Client: The target is a bacterial 2-iminobutanoate/2-iminopropanoate deaminase. The site is an exposed strand, together with nearby loops and the end of a helix.

The target sequence is: MAQSRDIERIQVTTAPSAVAPYAHAVRAGDFYFITGQMPIDPQTNEYVTGDAAAQTARVLENLKIVLASCNLTLSDVVSARVFLTDMRDFEAVNNVYQSYFASALPARTCVAVTGLAGGADVEIDLIAYSPGAY

The starting design, a 75-residue minibinder, is: SRAVMFVFNLRPGREVRVDDPKELVRELFARGIEDVNVVIRTDGEDPEQARLAKEIYAAVGALIRRLRREAAARR

The two are predicted to dock like this:
Amino acid sequence: MAQSRDIERIQVTTAPSAVAPYAHAVRAGDFYFITGQMPIDPQTNEYVTGDAAAQTARVLENLKIVLASCNLTLSDVVSARVFLTDMRDFEAVNNVYQSYFASALPARTCVAVTGLAGGADVEIDLIAYSPGAY
Amino acid sequence: SRAVMFVFNLRPGREVRVDDPKELVRELFARGIEDVNVVIRTDGEDPEQARLAKEIYAAVGALIRRLRREAAARR
Repeated sequence: MAQSRDIERIQVTTAPSAVAPYAHAVRAGDFYFITGQMPIDPQTNEYVTGDAAAQTARVLENLKIVLASCNLTLSDVVSARVFLTDMRDFEAVNNVYQSYFASALPARTCVAVTGLAGGADVEIDLIAYSPGAY
Repeated sequence: SRAVMFVFNLRPGREVRVDDPKELVRELFARGIEDVNVVIRTDGEDPEQARLAKEIYAAVGALIRRLRREAAARR
């Protein structure tokens, strides 16, 4: 008899299209692993133009779409990883970030990387926690 | 925040056909409801269900995008 691993793989039609081999979210037990979001307009599937602040806002709005599709909000997020291509954008990105995570701050890592897909300047992924809400 | 959300859980013993969510989407658009979110959930353990989940996601996503473009063109 096959063992259940309490895993769900979740695809969301209103988030930017998954054109690579990943799910928008994977639930394992009480934790949701939310795929890294890029600053892509979910209506056009094109990268937004603009500075790091504008890109961060788009990324966070995309993350909210995926979270909402799992019946979650940003207040359920326990971990965030912020990937930048230039640490000079750190303050601009943080200003936008804190407007979204004003009261329930997740644990966080923020690093600079050599590059991001599509020439994006910002990518963020999340882990959310929601015990017993399936 | 006002999208109408429908969740399709793919698991053994529950039959979901690709046409089921497509017909739902068409009906909603015919009634003027364009902010539609279809969410597909599967454990991925059954290869047939995993293939079906991928198929539904692709087909429904494409349909929603097409119907939104057509609706926008009429305005």

Consultant: Every structure here, and every verdict on whether binding rises, falls or holds, is computed rather than measured. The binder's second strand pairs with the target's strand: binder Val38, Ile40 and Thr42 form backbone hydrogen bonds with target Thr13, Gln11 and Arg9, respectively. The binder's second helix lies alongside. Each variant is made from the best design so far, called the reference, and its edits carry forward only if it does better.

Client: Where does the variant changing asparagine 37 to proline stand relative to the starting reference?

Consultant: Far behind in predicted binding. Asn37, on the binder's second strand, hydrogen-bonds to target Thr13, Thr14 and Ser69. With proline, no reliable complex emerges. Proline lacks both the side-chain amide and a backbone NH, so it probably sacrifices those bonds and distorts the strand.

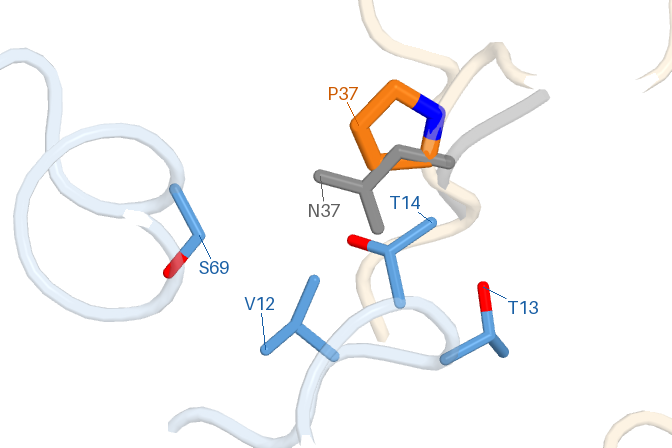
Asparagine 37 to proline near target Thr13, Thr14 and Ser69, with the old side chain gray, the new one orange and target residues blue. These views use one predicted model apiece and draw its polar contacts as dashes; the text goes by what most predictions agree on, which may be fewer bonds.

Client: Does asparagine 37 to aspartate, with glutamate 45 to valine, reduce the binder's hold?

Consultant: Yes, the predicted hold is greatly reduced, and the binder's placement becomes uncertain. Aspartate keeps asparagine's shape but cannot donate side-chain hydrogen bonds, while valine cannot keep the salt bridge from the binder's loop to target Arg5. Either loss could contribute.

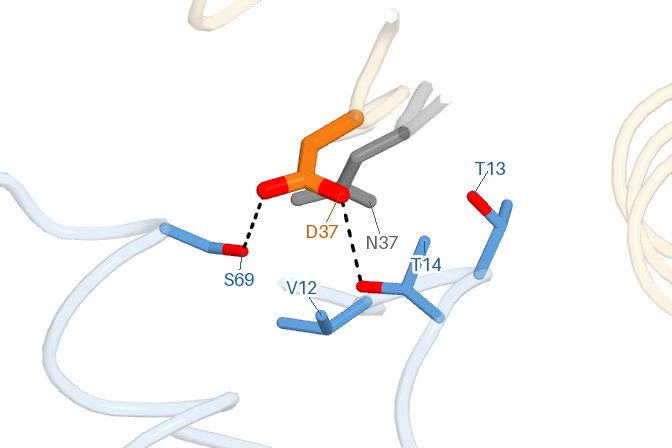
Asparagine 37 to aspartate beside target Thr13, Thr14 and Ser69.

Client: How do glycine 44 to leucine and isoleucine 64 to leucine affect recognition of the target?

Consultant: Recognition is predicted to suffer. Both positions go from glancing contact to packing, Leu44 in the binder's loop against target Ile7 and Arg9, and Leu64 in its second helix against target Thr13. However, binder Asp43 loses its backbone hydrogen bond to target Arg9. The loop may need glycine's flexibility, though the edits cannot be separated.

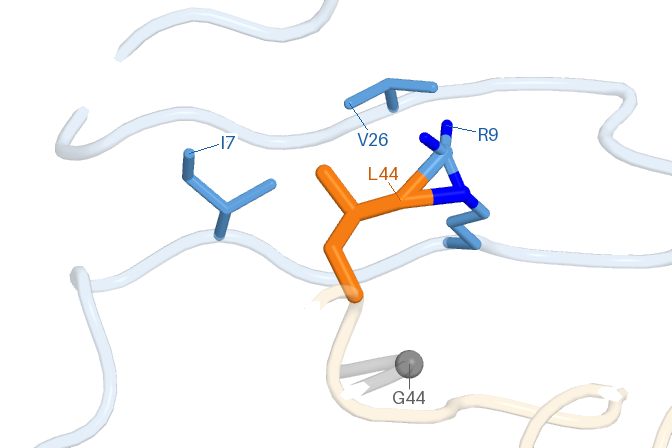
Glycine 44 to leucine near target Ile7, Arg9 and Val26.

Client: Might threonine 42 to tyrosine, with lysine 54 to phenylalanine, make binding poorer?

Consultant: No, it is expected to be better, and this variant becomes the reference. Binder Tyr42 keeps the backbone pairing with target Arg9 and now also rests against that residue. Binder Phe54, on the second helix, grazes target Gln11, where lysine has no lasting contact. Elsewhere, binder Val38 gains packing with target Thr13, and binder Arg65 bonds to the target backbone at Thr13 and Ala15. The added aromatic surface plausibly helps.

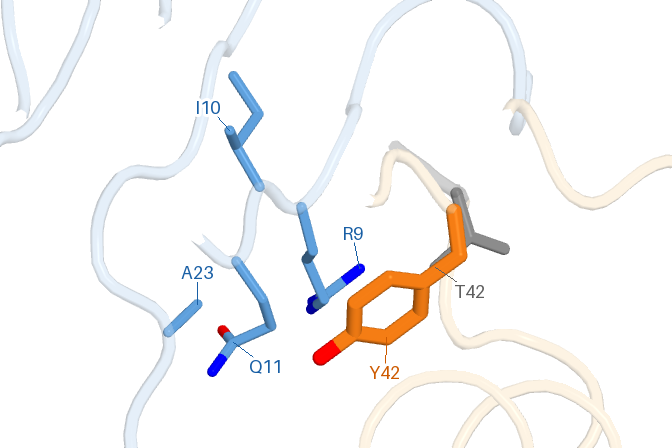
Threonine 42 to tyrosine beside target Arg9, Ile10 and Gln11.

Client: Does binding survive valine 39 to threonine intact?

Consultant: No, predicted binding weakens. Val39, on the binder's pairing strand, sits against target Ser69, whereas threonine only brushes target Ile10, Gln11 and Ser69. Binder Arg41 gains a bond to the backbone of target Ser69, without making up the difference. Since threonine swaps a methyl for a hydroxyl, this spot seems to prefer a nonpolar group.

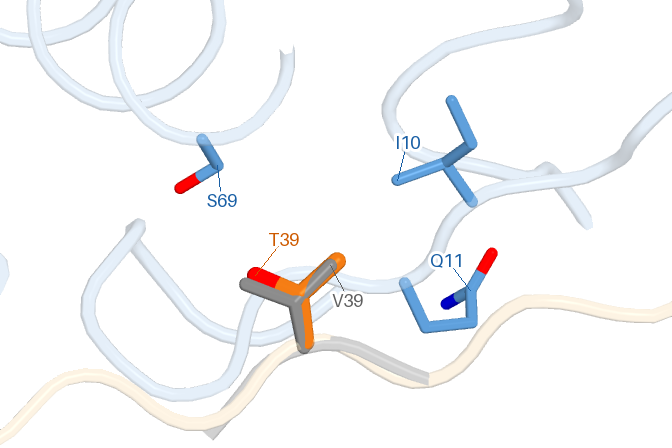
Valine 39 to threonine among target Ile10, Gln11 and Ser69.

Client: Where does a variant with leucine 28 to valine and tyrosine 57 to alanine stand?

Consultant: Far behind the reference in modelled binding. Binder position 28, in the first helix, makes no lasting target contact either way. Binder Tyr57, in the second helix, lies against target Gln11, Val12, Thr13, Ala18 and His24, and hydrogen-bonds to the backbone of that alanine. Binder Ala57 retains only the contact with target Gln11. Losing packing with no polar bond in its place may hurt, as may a smaller residue within the binder's fold.

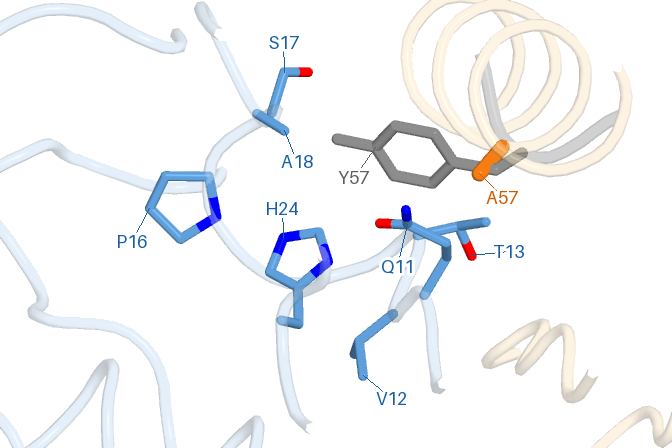
Tyrosine 57 to alanine near target Gln11, Thr13, Ala18 and His24.

Client: Does arginine 69 to lysine loosen the hold?

Consultant: No, the computed hold is about the same, so the reference keeps arginine. Either side chain, late in the binder's second helix, is positively charged and only skims target Gln43, so little changes at the interface.

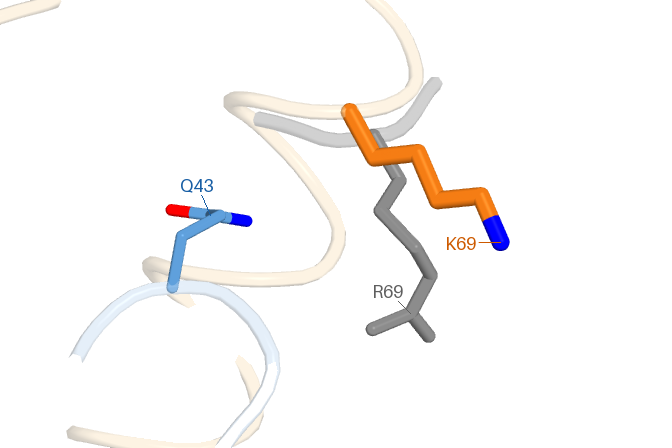
Arginine 69 to lysine near target Gln43.

Client: What happens to recognition with glutamate 45 to aspartate and phenylalanine 54 to tyrosine?

Consultant: It suffers in the prediction. Binder Asp45 makes a salt bridge to target Arg5 that the current reference lacks, and binder Gly44 gains backbone bonds to target Ile7 and Arg9. Binder Tyr54 lightly touches target Gln11 and Ala18. Meanwhile, binder Asp43 loses its bond to target Arg9, and binder Tyr57 its packing against target Ala18. These mixed changes do not clearly explain the decline.

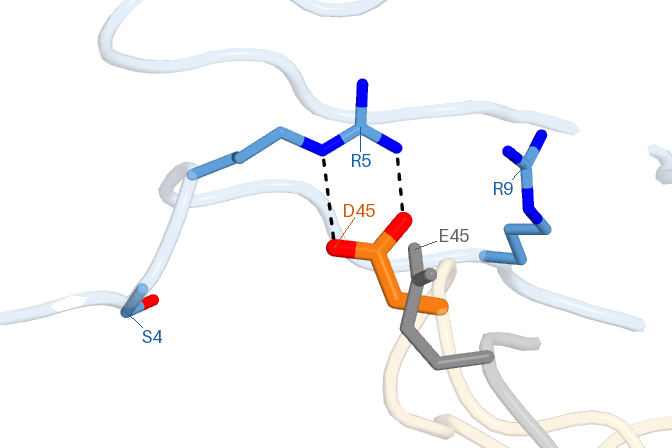
Glutamate 45 to aspartate near target Ser4, Arg5 and Arg9.

Client: Might the variant changing tyrosine 57 to aspartate bind more poorly?

Consultant: No, it is predicted to bind better, and becomes the reference. Binder Asp57 gives up the ring's broad contact but still meets target Gln11 and Thr13, and adds a hydrogen bond to that glutamine. Binder Ile40 now packs against target Gln11 too, while binder Arg65 trades bonds to the target backbone for a bond to target Ser17. A well-placed polar partner for target Gln11 appears to matter more here than bulk.

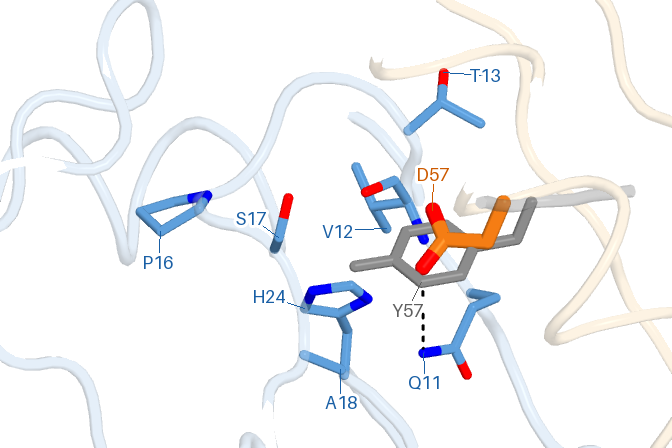
Tyrosine 57 to aspartate near target Gln11, Thr13, Ala18 and His24.

Client: Does binding stay intact after aspartate 57 to alanine?

Consultant: No, it is expected to weaken. Alanine still touches target Gln11 but cannot hydrogen-bond to it through its side chain, and binder Ile40 loses its packing there. This suggests that aspartate contributes through its carboxylate, and that being small is not enough.

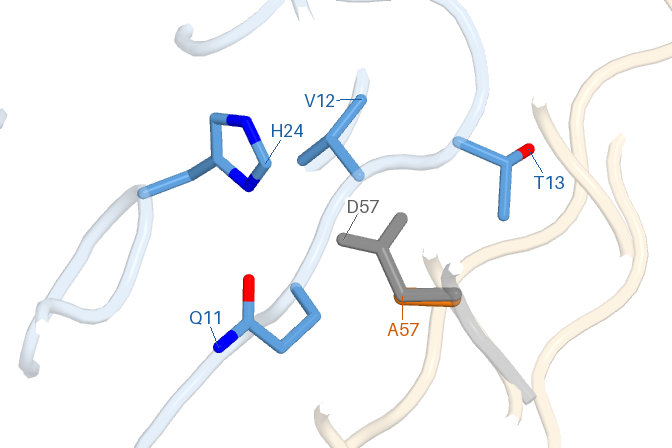
Aspartate 57 to alanine beside target Gln11, Val12, Thr13 and His24.

Client: Where do valine 36 to aspartate and glycine 61 to tyrosine leave the design?

Consultant: Far behind the reference in predicted binding, with no dependable bound arrangement. In the reference, Val36 on the binder's second strand grazes target Thr14, and Gly61 on its second helix grazes target Thr13. Tyrosine may be too large for the space that glycine leaves, and aspartate generally suits strands poorly. Either could be responsible.

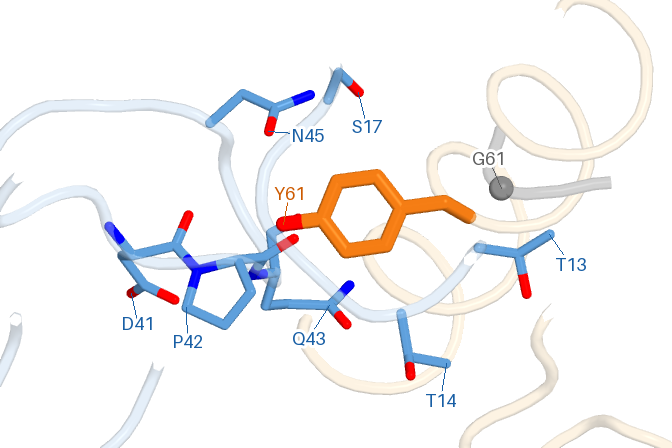
Glycine 61 to tyrosine, overlaid on the earlier design's pose, near target Thr13, Thr14 and Ser17.

Client: Do proline 21 to valine and alanine 50 to valine reduce the hold?

Consultant: No, the modelled hold becomes firmer, and both edits enter the reference. Neither position, in the binder's first and second helices respectively, has a persistent target contact before or after. Elsewhere, binder Tyr42 gains packing with target Ile10 and a hydrogen bond to target Gln11, while binder Asp57 stops packing against target Thr13. The benefit is presumably indirect, perhaps through the binder's fold, and cannot be assigned to either edit.

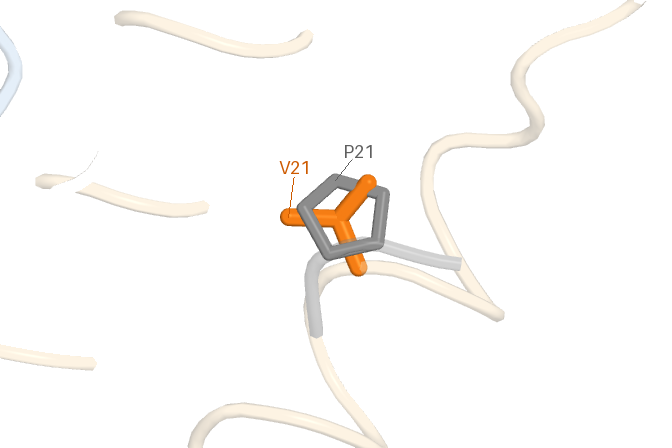
Proline 21 to valine, with no target residue close enough to be drawn.

Client: What is the effect of tyrosine 42 to threonine on recognition?

Consultant: Predicted recognition suffers. The backbone pairing with target Arg9 persists, but the packing along target Arg9, Ile10 and Gln11 disappears, as does the hydrogen bond to that glutamine. Binder Phe54 also loses contact with target Pro21. This lone reversal indicates that the tyrosine itself contributes.

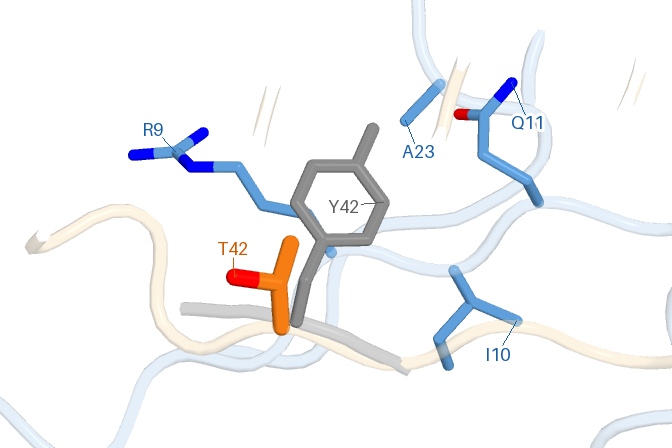
Tyrosine 42 to threonine beside target Arg9, Ile10 and Gln11.

Client: Might arginine 41 to phenylalanine give poorer binding?

Consultant: Yes, poorer binding is expected. Arg41, on the binder's pairing strand, lies against target Glu8 and Ile10 and forms a salt bridge with that glutamate. Phenylalanine keeps the packing but loses the bridge, and binder Asp43, Phe54 and Arg65 also lose contacts. The bridge seems worth more than any repulsion from nearby target Arg27.

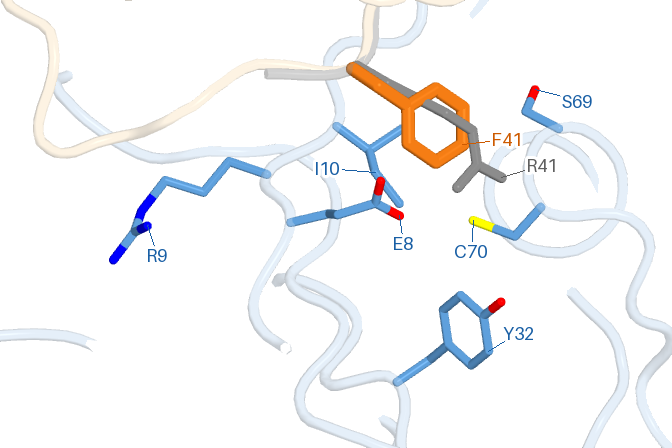
Arginine 41 to phenylalanine near target Glu8, Ile10 and Ser69.

Client: Does binding come through tyrosine 42 to arginine and arginine 68 to glutamine intact?

Consultant: No, it weakens sharply in the prediction. Binder Arg42 keeps its backbone pairing and packing with target Arg9, but puts like charges together and loses tyrosine's contacts with target Ile10 and Gln11. Binder Glu45 switches its salt bridge from target Arg5 to Arg9. On the binder's second helix, Gln68 hydrogen-bonds to target Gln43 where arginine packs against it. Position 42 is the likelier cause, though it is not isolated.

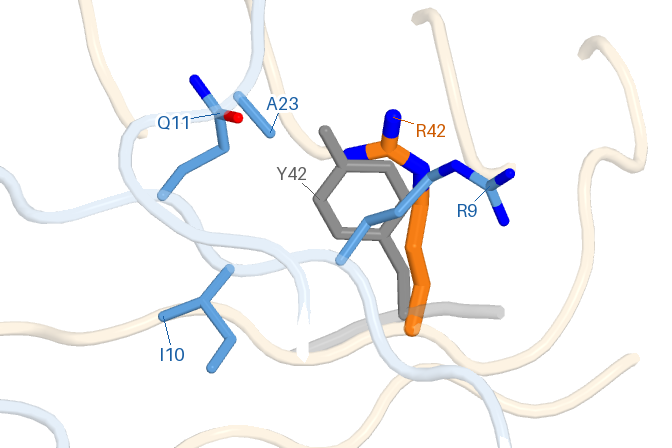
Tyrosine 42 to arginine beside target Arg9, Ile10 and Gln11.

Client: Where does the variant with arginine 65 to isoleucine and arginine 69 to phenylalanine stand?

Consultant: Far behind the reference in computed binding, without a trustworthy placement on the target. Arg65, on the binder's second helix, hydrogen-bonds to target Ser17 and meets target Gln43 through packing and a backbone bond, while binder Arg69 only brushes that glutamine. Hydrophobic replacements probably suit these polar target loops badly.

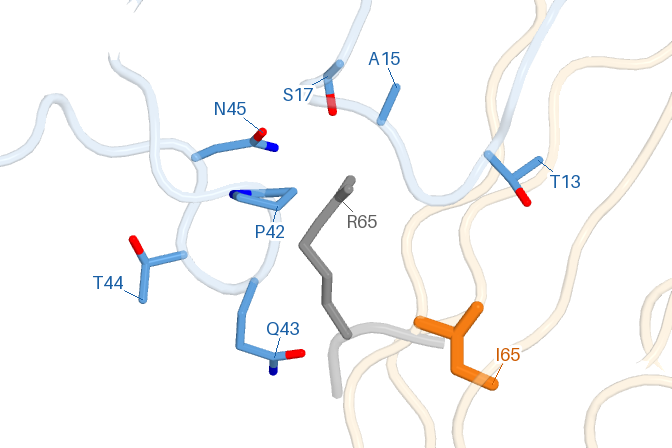
Arginine 65 to isoleucine, overlaid on the earlier design's pose, near target Ser17, Pro42 and Gln43.

Client: Do isoleucine 40 to leucine and tyrosine 42 to glutamate lessen the hold?

Consultant: Yes, the predicted hold falls greatly. Binder Leu40 preserves the backbone pairing and packing with target Gln11, and binder Glu42 does so with target Arg9. But tyrosine's contacts with target Ile10 and Gln11 vanish, binder Asp57 shifts its hydrogen bond from target Gln11 to the Thr13 backbone, and binder Ile64 comes away from target Thr14. An opposite charge beside target Arg9 apparently cannot replace the ring, although leucine may share the blame.

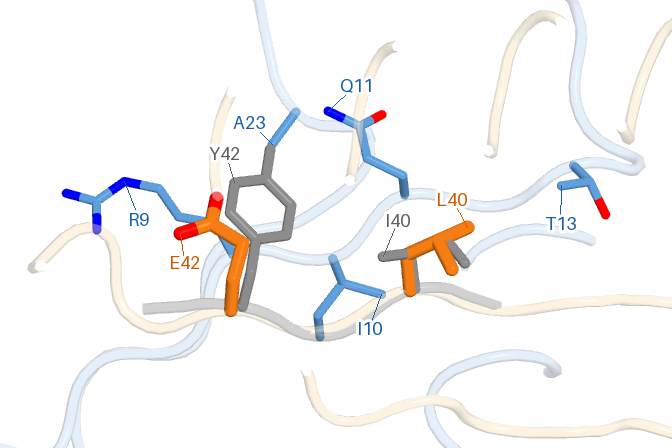
Tyrosine 42 to glutamate and isoleucine 40 to leucine near target Arg9, Ile10, Gln11 and Thr13.

Client: Which design is best overall?

Consultant: The one carrying proline 21 to valine, threonine 42 to tyrosine, alanine 50 to valine, lysine 54 to phenylalanine and tyrosine 57 to aspartate. It is predicted to bind far better than the start, with a confidently modelled interface.

Its sequence is: SRAVMFVFNLRPGREVRVDDVKELVRELFARGIEDVNVVIRYDGEDPEQVRLAFEIDAAVGALIRRLRREAAARR

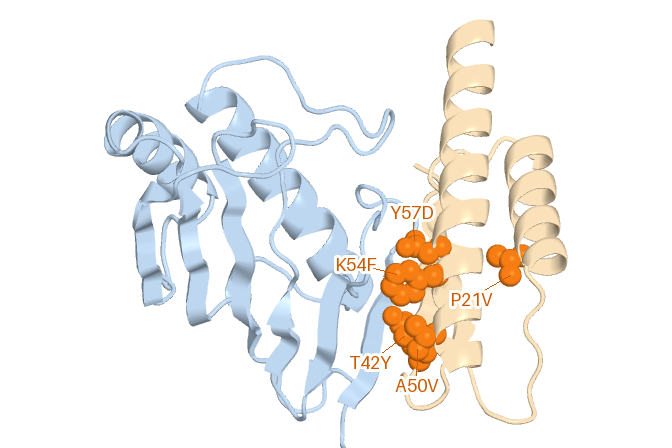
The whole final complex, with the target pale blue, the binder pale orange and side chains that differ from the start as orange spheres.

Client: What does this target want from a binder?

Consultant: The predictions favor a strand whose backbone pairs with target Thr13, Gln11 and Arg9 through binder positions 38, 40 and 42. Along that binder strand, they favor an amide at 37 for target Thr14 and Ser69, a nonpolar side chain at 39, a positive charge at 41 for target Glu8, and tyrosine at 42 spanning target Arg9 to Gln11.

On the binder's second helix, they favor aspartate at 57 as a hydrogen-bond partner for target Gln11. Binder Phe54 against target Gln11, Pro21 and Tyr22, binder Arg65 reaching target Ser17 and Gln43, and the binder's valines at 21 and 50 also look useful, though their support comes from paired edits.

They disfavor proline at binder position 37, threonine at 39 or 42, phenylalanine at 41 and alanine at 57. Less certainly, they argue against charge at 36, 37 or 42, bulk in place of the glycines at 44 and 61, and hydrophobic residues at 65 and 69.